Nanobody variants against a tardigrade profilin

The target is profilin from Parachela, an order of tardigrades; profilins are small proteins best known for binding actin. The chain modelled here may be one domain of the full sequence.

Target sequence: MSWQDYVNNNLLGTGTCTGAAIAGHDGNIWAEGGDIAGRVTQAELTKISNAFNDPSGFQADGVRIGGDRYIYLTSDGTVMRIKKGAGGAIIVKTGQAIILATYNDTIQPGQCSVVVEKLGDYLKSVGY

The binder is a nanobody of 112 residues, numbered sequentially along the chain rather than by an antibody scheme.

Starting binder sequence: EVQLVESGGGLVQAGGSLRLSCVASGITISDDILAWYRQPPGNERDWVATIAEDFLNYADSVKGRFTVSRDNAKNTLYLQMNSLEPEDTATYYCWDFLTQIWGQGTLVTVSS

Predicted structure:
């Protein structure tokens, strides 16, 4: 299975996400798709990865994805939740990866969270 | 080993109905995320519907016409397709979220 298959099938193909990316903790993008493909940057993903340890900058300044500003809501060290209007994003940090998924106002945030967290749990179980 | 086997495809007139089945072995579907996809002739595979413990989602093109369900006792996923249109003609595949296993597909042909 390729990283692009995870983005295409497990995230975008479930009807719960409008954009997705999987990257290393250094922000290097392994795969991307949907409304953030070609827009989300390594610099943005690196900031997100580091913020799991210290979200204070995000609490003050918000979170940038593809240049769009999201309001930081919460994180628990493994799952980060952010909002842009009625949409938002769910981010999961694993041992080696960051899984980012965006959703719009037609999607319940909890549905997006279920698929992102289940993929994250799987990747952790197989060493990522 | 995980296997998914689709059945129930066939030739049907526009406006008709079919129910597809996907029998799973090697996994228990009650706690799983499963989906139906379809591949129209000469085209890429398109997502149709997803079923999880907590939610159901449908592609806009099938909302109100298709219903996904499962029978945990039979370890079987279903797709009830009503009000079929010629555009629904495709090979239908079931797919398992965690293993990424695809079934072999079942052909649905909708004639006008």

The site lies mainly on two target helices. One supplies Asn9, Asn10, Gly13 and Thr14, the other Gln111, Val114, Val115, Lys118, Leu119 and Tyr122, with Met1, Gly15 and Thr16 in nearby loops. It is a mixed surface: greasy valines and a leucine, polar asparagines and threonines, and one positive charge. In the starting model, the binder's Phe97 sat at the centre, touching both helices. Trp95 lay on the asparagines, Thr50 and Trp47 on the Gly13 to Gly15 stretch, and Phe55 on Thr16, Gln111 and Val114.

Every structure and every binding outcome below was computed, not measured. Each variant was compared with the template, the best design so far.

The first variant carried one edit in CDR3, Phe97His. Its predicted affinity was a decline from the template, which stayed unchanged. Phe97 had touched Asn10, Thr14, Val115, Lys118 and Leu119, and its backbone had hydrogen-bonded to Asn10. The variant's model was too uncertain to show what His97 did. Histidine is more polar than phenylalanine, which may suit this partly greasy spot less well.

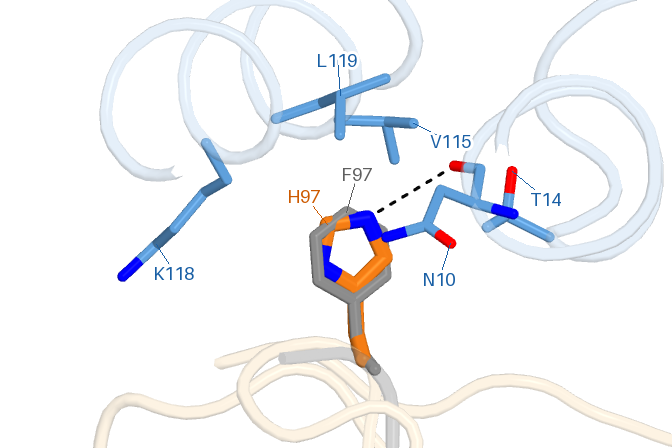
Close-up of Phe97His with target residues Asn10, Thr14, Val115, Lys118 and Leu119; the old side chain is gray, the new one orange and the target blue. In every panel, a dashed line is a polar contact in that particular model; a bond that most other predictions lack is treated as absent in the text.

The second variant paired Thr50Ser in CDR2 with Phe97Val. The consequence for complex formation was a predicted loss, and the template was kept. The side chain of Thr50 had hydrogen-bonded to the backbone of Thr14 and rested against that residue. No contacts could be read reliably for the replacements. Both are smaller than the originals, so lost contact area is a possible cause, but the pair cannot be separated.

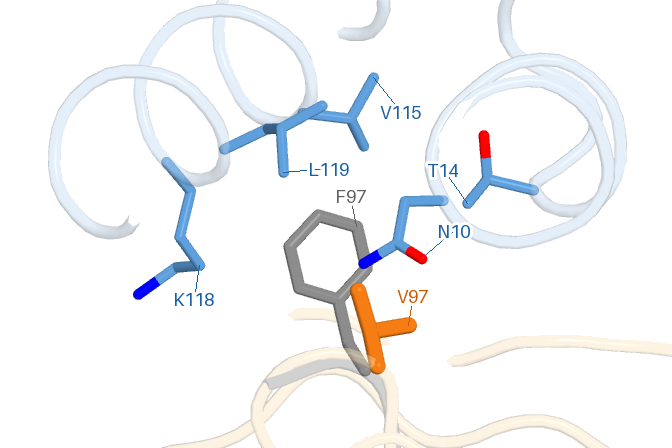
Close-up of Phe97Val, laid onto the earlier design's pose, with target residues Asn10, Thr14, Val115, Lys118 and Leu119.

The third variant combined Thr50Ala with Trp95Tyr in CDR3. Together they rendered the binder less potent, by prediction, at binding the target, and neither was carried forward. Trp95 had lain against Asn9 and Asn10. The new interface was not resolved with confidence, but alanine has no hydroxyl with which to replace threonine's hydrogen bond to Thr14. How much Tyr95 contributed is unknown.

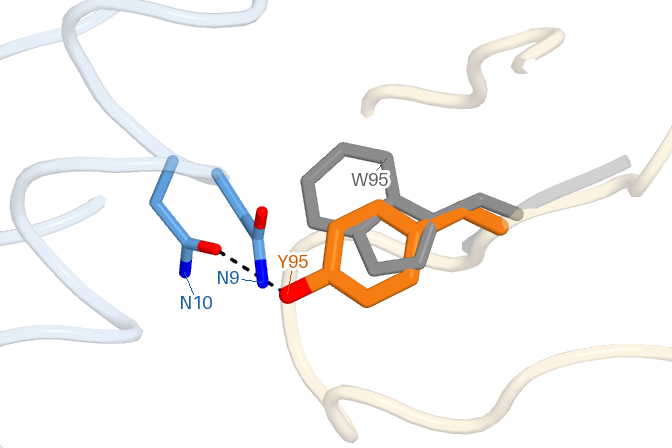
Close-up of Trp95Tyr with target residues Asn9 and Asn10.

The fourth variant joined Asp31Trp in CDR1 to Trp95Leu. Predicted affinity showed a decline from the template, which again stood. Asp31 had only grazed Lys118, while Trp95 had covered Asn9 and Asn10. The modelled pose was unclear. Leucine offers less surface than tryptophan and no ring, and replacing Asp31 removed a negative charge near a lysine; either could have mattered.

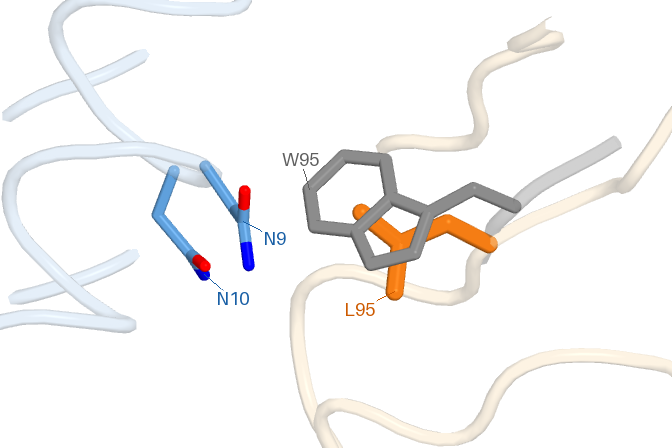
Close-up of Trp95Leu with target residues Asn9 and Asn10.

The fifth variant made a single edit in CDR3, Gln100Asn. For complex formation, the predicted consequence was a gain, and the edit entered the template. Gln100 had touched Met1 and Tyr6 and hydrogen-bonded to Asn10; Asn100 kept Met1 and the hydrogen bond but let go of Tyr6. Elsewhere, Asn57 gained a hydrogen bond to Gln111 and Trp95 reached Thr14. The shorter side chain has the same amide group and less flexibility, which may have helped.

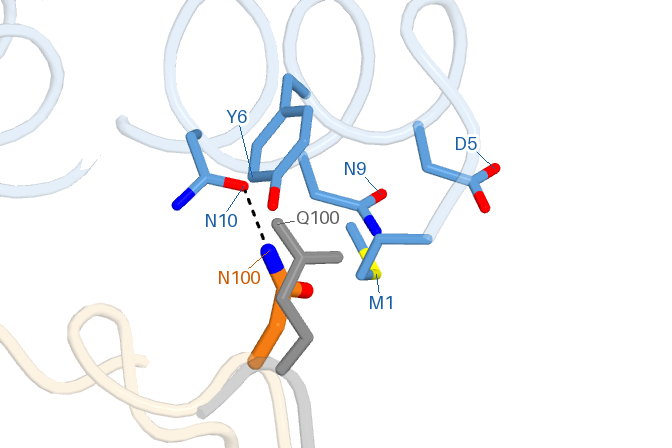
Close-up of Gln100Asn with target residues Met1, Asp5, Tyr6, Asn9 and Asn10.

The sixth variant brought together Thr50Ile and Phe97Trp. It was predicted to be far less potent at binding the target, and the template did not change. Thr50 had been hydrogen-bonded to the backbone of Thr14, and Phe97 had held its central place between the helices. The replacements' contacts could not be trusted. Isoleucine cannot make a side-chain hydrogen bond, and tryptophan may be too large for the space phenylalanine filled.

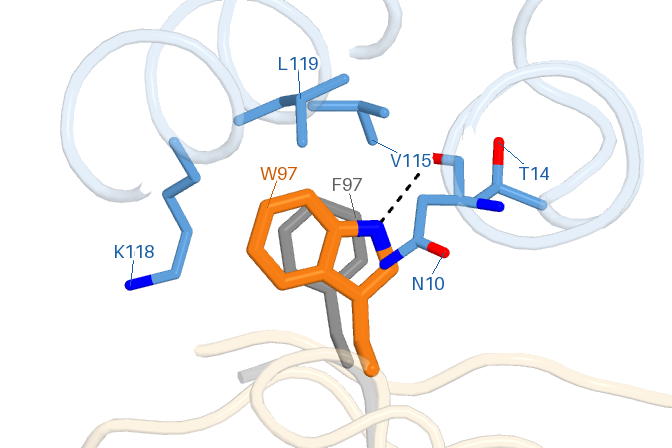
Close-up of Phe97Trp with target residues Asn10, Thr14, Val115, Lys118 and Leu119.

The seventh variant carried Leu56Ala in CDR2 and Leu98Tyr in CDR3. Predicted affinity was an improvement over the template, and both edits were kept. Residue 56 had no steady contact with the target before or after. Residue 98 touched Lys118 in both forms, and Thr50 regained its contact with Thr14. An aromatic ring beside the lysine's positive charge may be favorable, though the two edits were not tested apart.

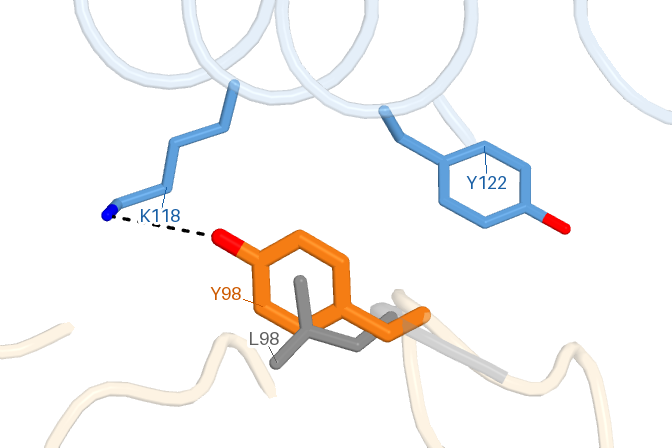
Close-up of Leu98Tyr with target residues Lys118 and Tyr122.

The eighth variant combined Asp31Tyr with Phe97Arg. The predicted consequence for complex formation was a large loss, and the template remained. Phe97 had still been touching Val115, Lys118 and Leu119, and Asp31 had lightly brushed Lys118. The model gave no dependable view of the new side chains. Arginine would bring a positive charge to a spot beside Lys118, a likely source of repulsion.

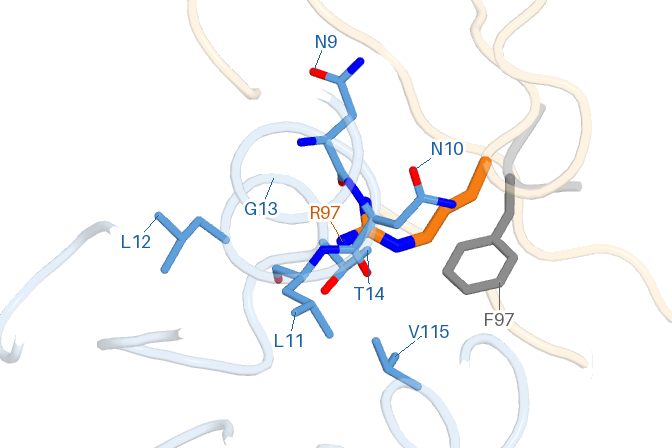
Close-up of Phe97Arg, laid onto the earlier design's pose, with target residues Asn9, Asn10, Leu11, Leu12, Gly13, Thr14 and Val115.

The ninth variant paired Phe97Tyr with Asn100Leu. These edits rendered the binder far less potent, by prediction, and were set aside. Asn100 had touched Met1 and hydrogen-bonded to Asn9 and Asn10. The replacements' positions were uncertain, but leucine's side chain cannot form such hydrogen bonds. Tyrosine also adds a hydroxyl where phenylalanine had none, so either edit might be at fault.

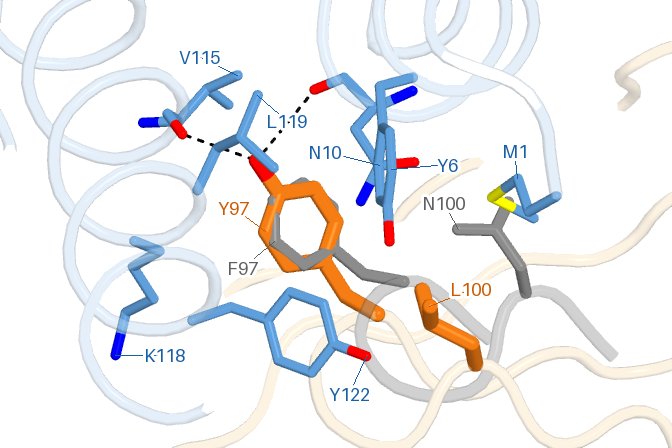
Close-up of Phe97Tyr and Asn100Leu with target residues Met1, Tyr6, Asn10, Val115, Lys118, Leu119 and Tyr122.

The tenth variant joined Ile33Leu in CDR1 to Phe97Met. Predicted affinity fell far below that of the template, which was retained. Ile33 had rested on Val115 and Lys118, next to the area covered by Phe97. Both edits swapped one greasy side chain for another, and with no reliable contacts for the variant, the size of the drop remains unexplained.

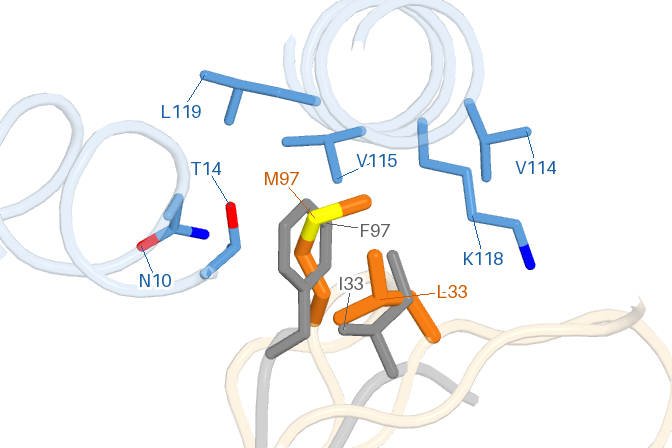
Close-up of Phe97Met and Ile33Leu with target residues Asn10, Thr14, Val114, Val115, Lys118 and Leu119.

The eleventh variant combined Thr50Val with Phe97Leu. For complex formation, a large loss was predicted, and the template was unchanged. Its Thr50 had both hydrogen-bonded to and touched Thr14. Valine is close to threonine in size but lacks the hydroxyl, so the missing hydrogen bond is a plausible factor. The variant's own contacts were not clear enough to judge Leu97.

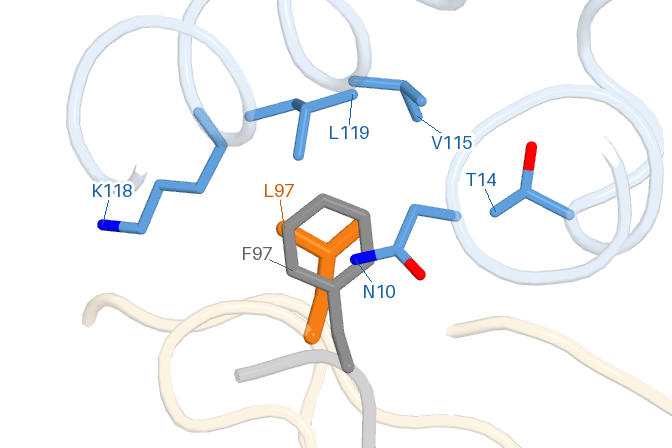
Close-up of Phe97Leu with target residues Asn10, Thr14, Val115, Lys118 and Leu119.

The twelfth variant made one edit in CDR2, Asn57Ala. It rendered the binder far more potent, by prediction, at binding the target, and became the template. Asn57 had hydrogen-bonded to the backbone of Gly15 and to Gln111; Ala57 merely skimmed Gln111. Trp47 moved its hydrogen bond from the backbone of Gly13 to that of Thr14. The contact list alone does not explain the gain. Perhaps burying the polar asparagine had cost more than its hydrogen bonds repaid.

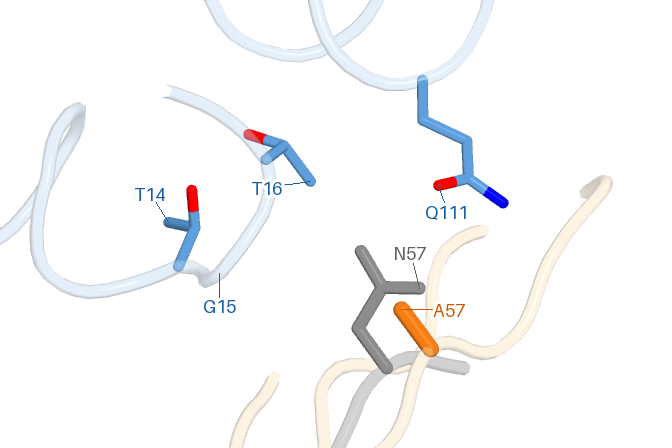
Close-up of Asn57Ala with target residues Thr14, Gly15, Thr16 and Gln111.

The thirteenth variant carried Phe97Ile and Tyr98Trp, neighbors in CDR3. Predicted affinity improved on the template, and both edits were adopted. Ile97 touched Asn9, Asn10 and Thr14 but gave up the backbone hydrogen bond and the contacts with Val115, Lys118 and Leu119. Trp98 covered Lys118 and Leu119, along with Asn10 and Tyr122, whereas Tyr98 had touched only Tyr122. The larger aromatic surface may have made up for the smaller residue 97.

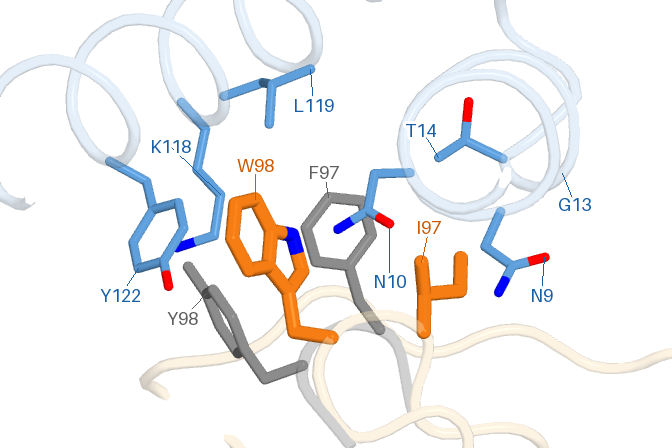
Close-up of Phe97Ile and Tyr98Trp, with the old binder laid onto the new pose and target residues Asn9, Asn10, Gly13, Thr14, Lys118, Leu119 and Tyr122.

The fourteenth variant paired Trp95Asn with Trp98Gln. The predicted consequence for complex formation was a large loss, and neither edit was kept. Trp95 had been lying on Asn9 and Gly13, and Trp98 on Asn10, Lys118, Leu119 and Tyr122. Although the new pose was unreliable, two broad aromatic side chains had given way to smaller polar ones, which probably cover this surface poorly.

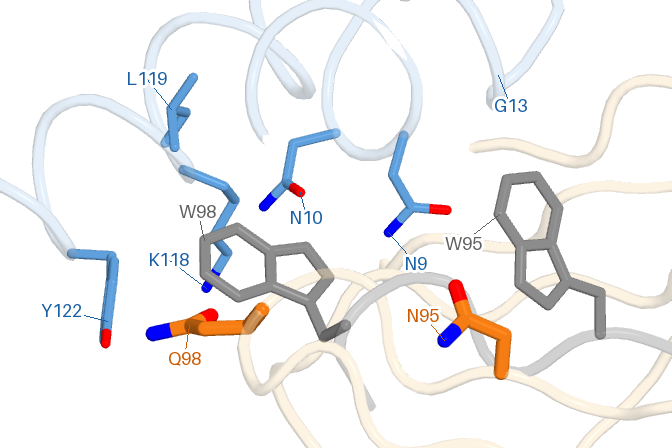
Close-up of Trp98Gln and Trp95Asn with target residues Asn9, Asn10, Gly13, Lys118, Leu119 and Tyr122.

The fifteenth variant combined Phe55Ile and Ala56Phe, both in CDR2. Together they rendered the binder far less potent, by prediction, and the template stood. Phe55 had touched Thr16, Gln111, Val114 and Val115, while the backbone of Ala56 had hydrogen-bonded to Gln111. The replacements could not be placed with confidence. Losing the ring at 55 or adding bulk at 56 could each have done harm.

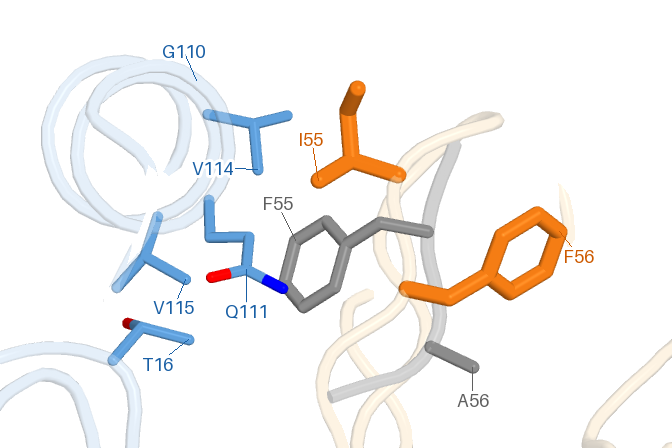
Close-up of Phe55Ile and Ala56Phe with target residues Thr16, Gly110, Gln111, Val114 and Val115.

The sixteenth variant joined Thr50Ser to Phe55Leu. Predicted affinity was far below the template's, so neither edit was adopted. Thr50 had been anchored to Thr14, and Phe55 had covered Thr16, Gln111 and the two valines. Serine keeps the hydroxyl but loses a methyl group, and leucine lacks the aromatic ring. Reduced contact is a reasonable guess, as the modelled interface was not clear.

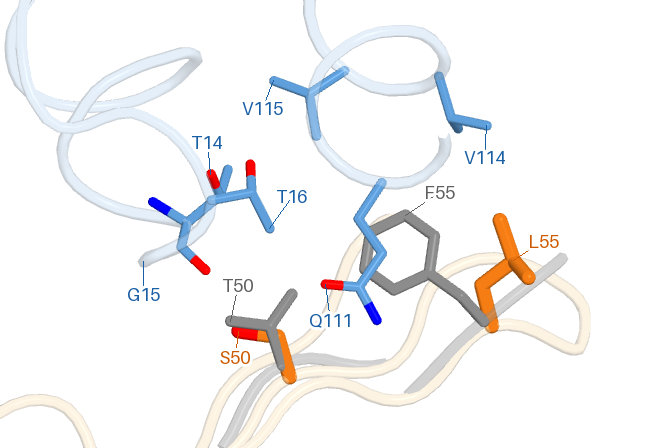
Close-up of Phe55Leu and Thr50Ser, laid onto the earlier design's pose, with target residues Thr14, Gly15, Thr16, Gln111, Val114 and Val115.

The best design was therefore the thirteenth variant, predicted to bind far better than the start. It differed by Leu56Ala, Asn57Ala, Phe97Ile, Leu98Trp and Gln100Asn. Its model also showed Asp60 touching Thr106 and Lys63 hydrogen-bonding to that residue's backbone.

Final binder sequence: EVQLVESGGGLVQAGGSLRLSCVASGITISDDILAWYRQPPGNERDWVATIAEDFAAYADSVKGRFTVSRDNAKNTLYLQMNSLEPEDTATYYCWDIWTNIWGQGTLVTVSS

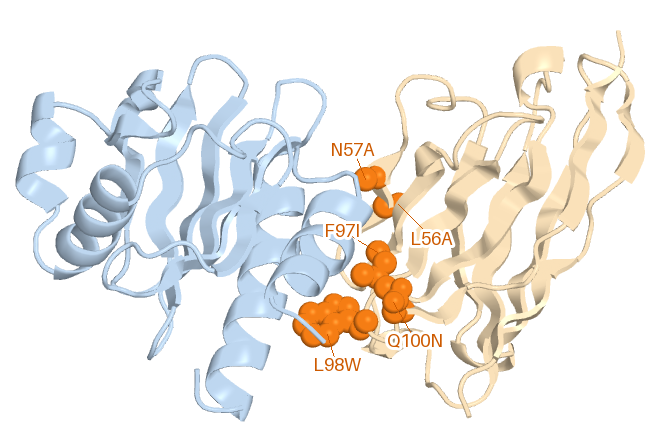
The whole final complex, with the target pale blue, the binder pale orange and the side chains that differ from the start shown as orange spheres.

What this target wants, as far as the predictions go, is a broad greasy and aromatic surface across the two helices, with a few well-placed hydrogen bonds. At 98 they favor a large aromatic residue over Lys118, Leu119 and Tyr122: tyrosine and then tryptophan came with gains, glutamine with a large loss, though always beside another edit. At 95 they favor tryptophan against Asn9 and Gly13, and at 55 phenylalanine against Thr16, Gln111 and the valines; every replacement there accompanied a loss, but none was tested alone. Threonine is favored at 50, where it combines a hydrogen bond to the backbone of Thr14 with close contact. Serine, alanine, valine and isoleucine all came with losses, again only in pairs.

Position 97 depends on its surroundings. Phenylalanine served well until isoleucine succeeded alongside Trp98, so a ring is not essential there. Histidine, the only replacement tested alone, was worse, and arginine also came with a loss; polar or charged side chains look best avoided. A greasy side chain is not enough by itself, since the valine, leucine and methionine variants also fell short.

The clearest single lessons are alanine at 57, despite the hydrogen bonds it gave up, and asparagine rather than glutamine at 100, although Asn100 has no listed contact in the final model. A small residue at 56 is compatible with good predicted binding, while phenylalanine there came with a large loss beside a changed residue 55. The edits at 31 and 33 were always paired with changes at 95 or 97, so their own effects remain open.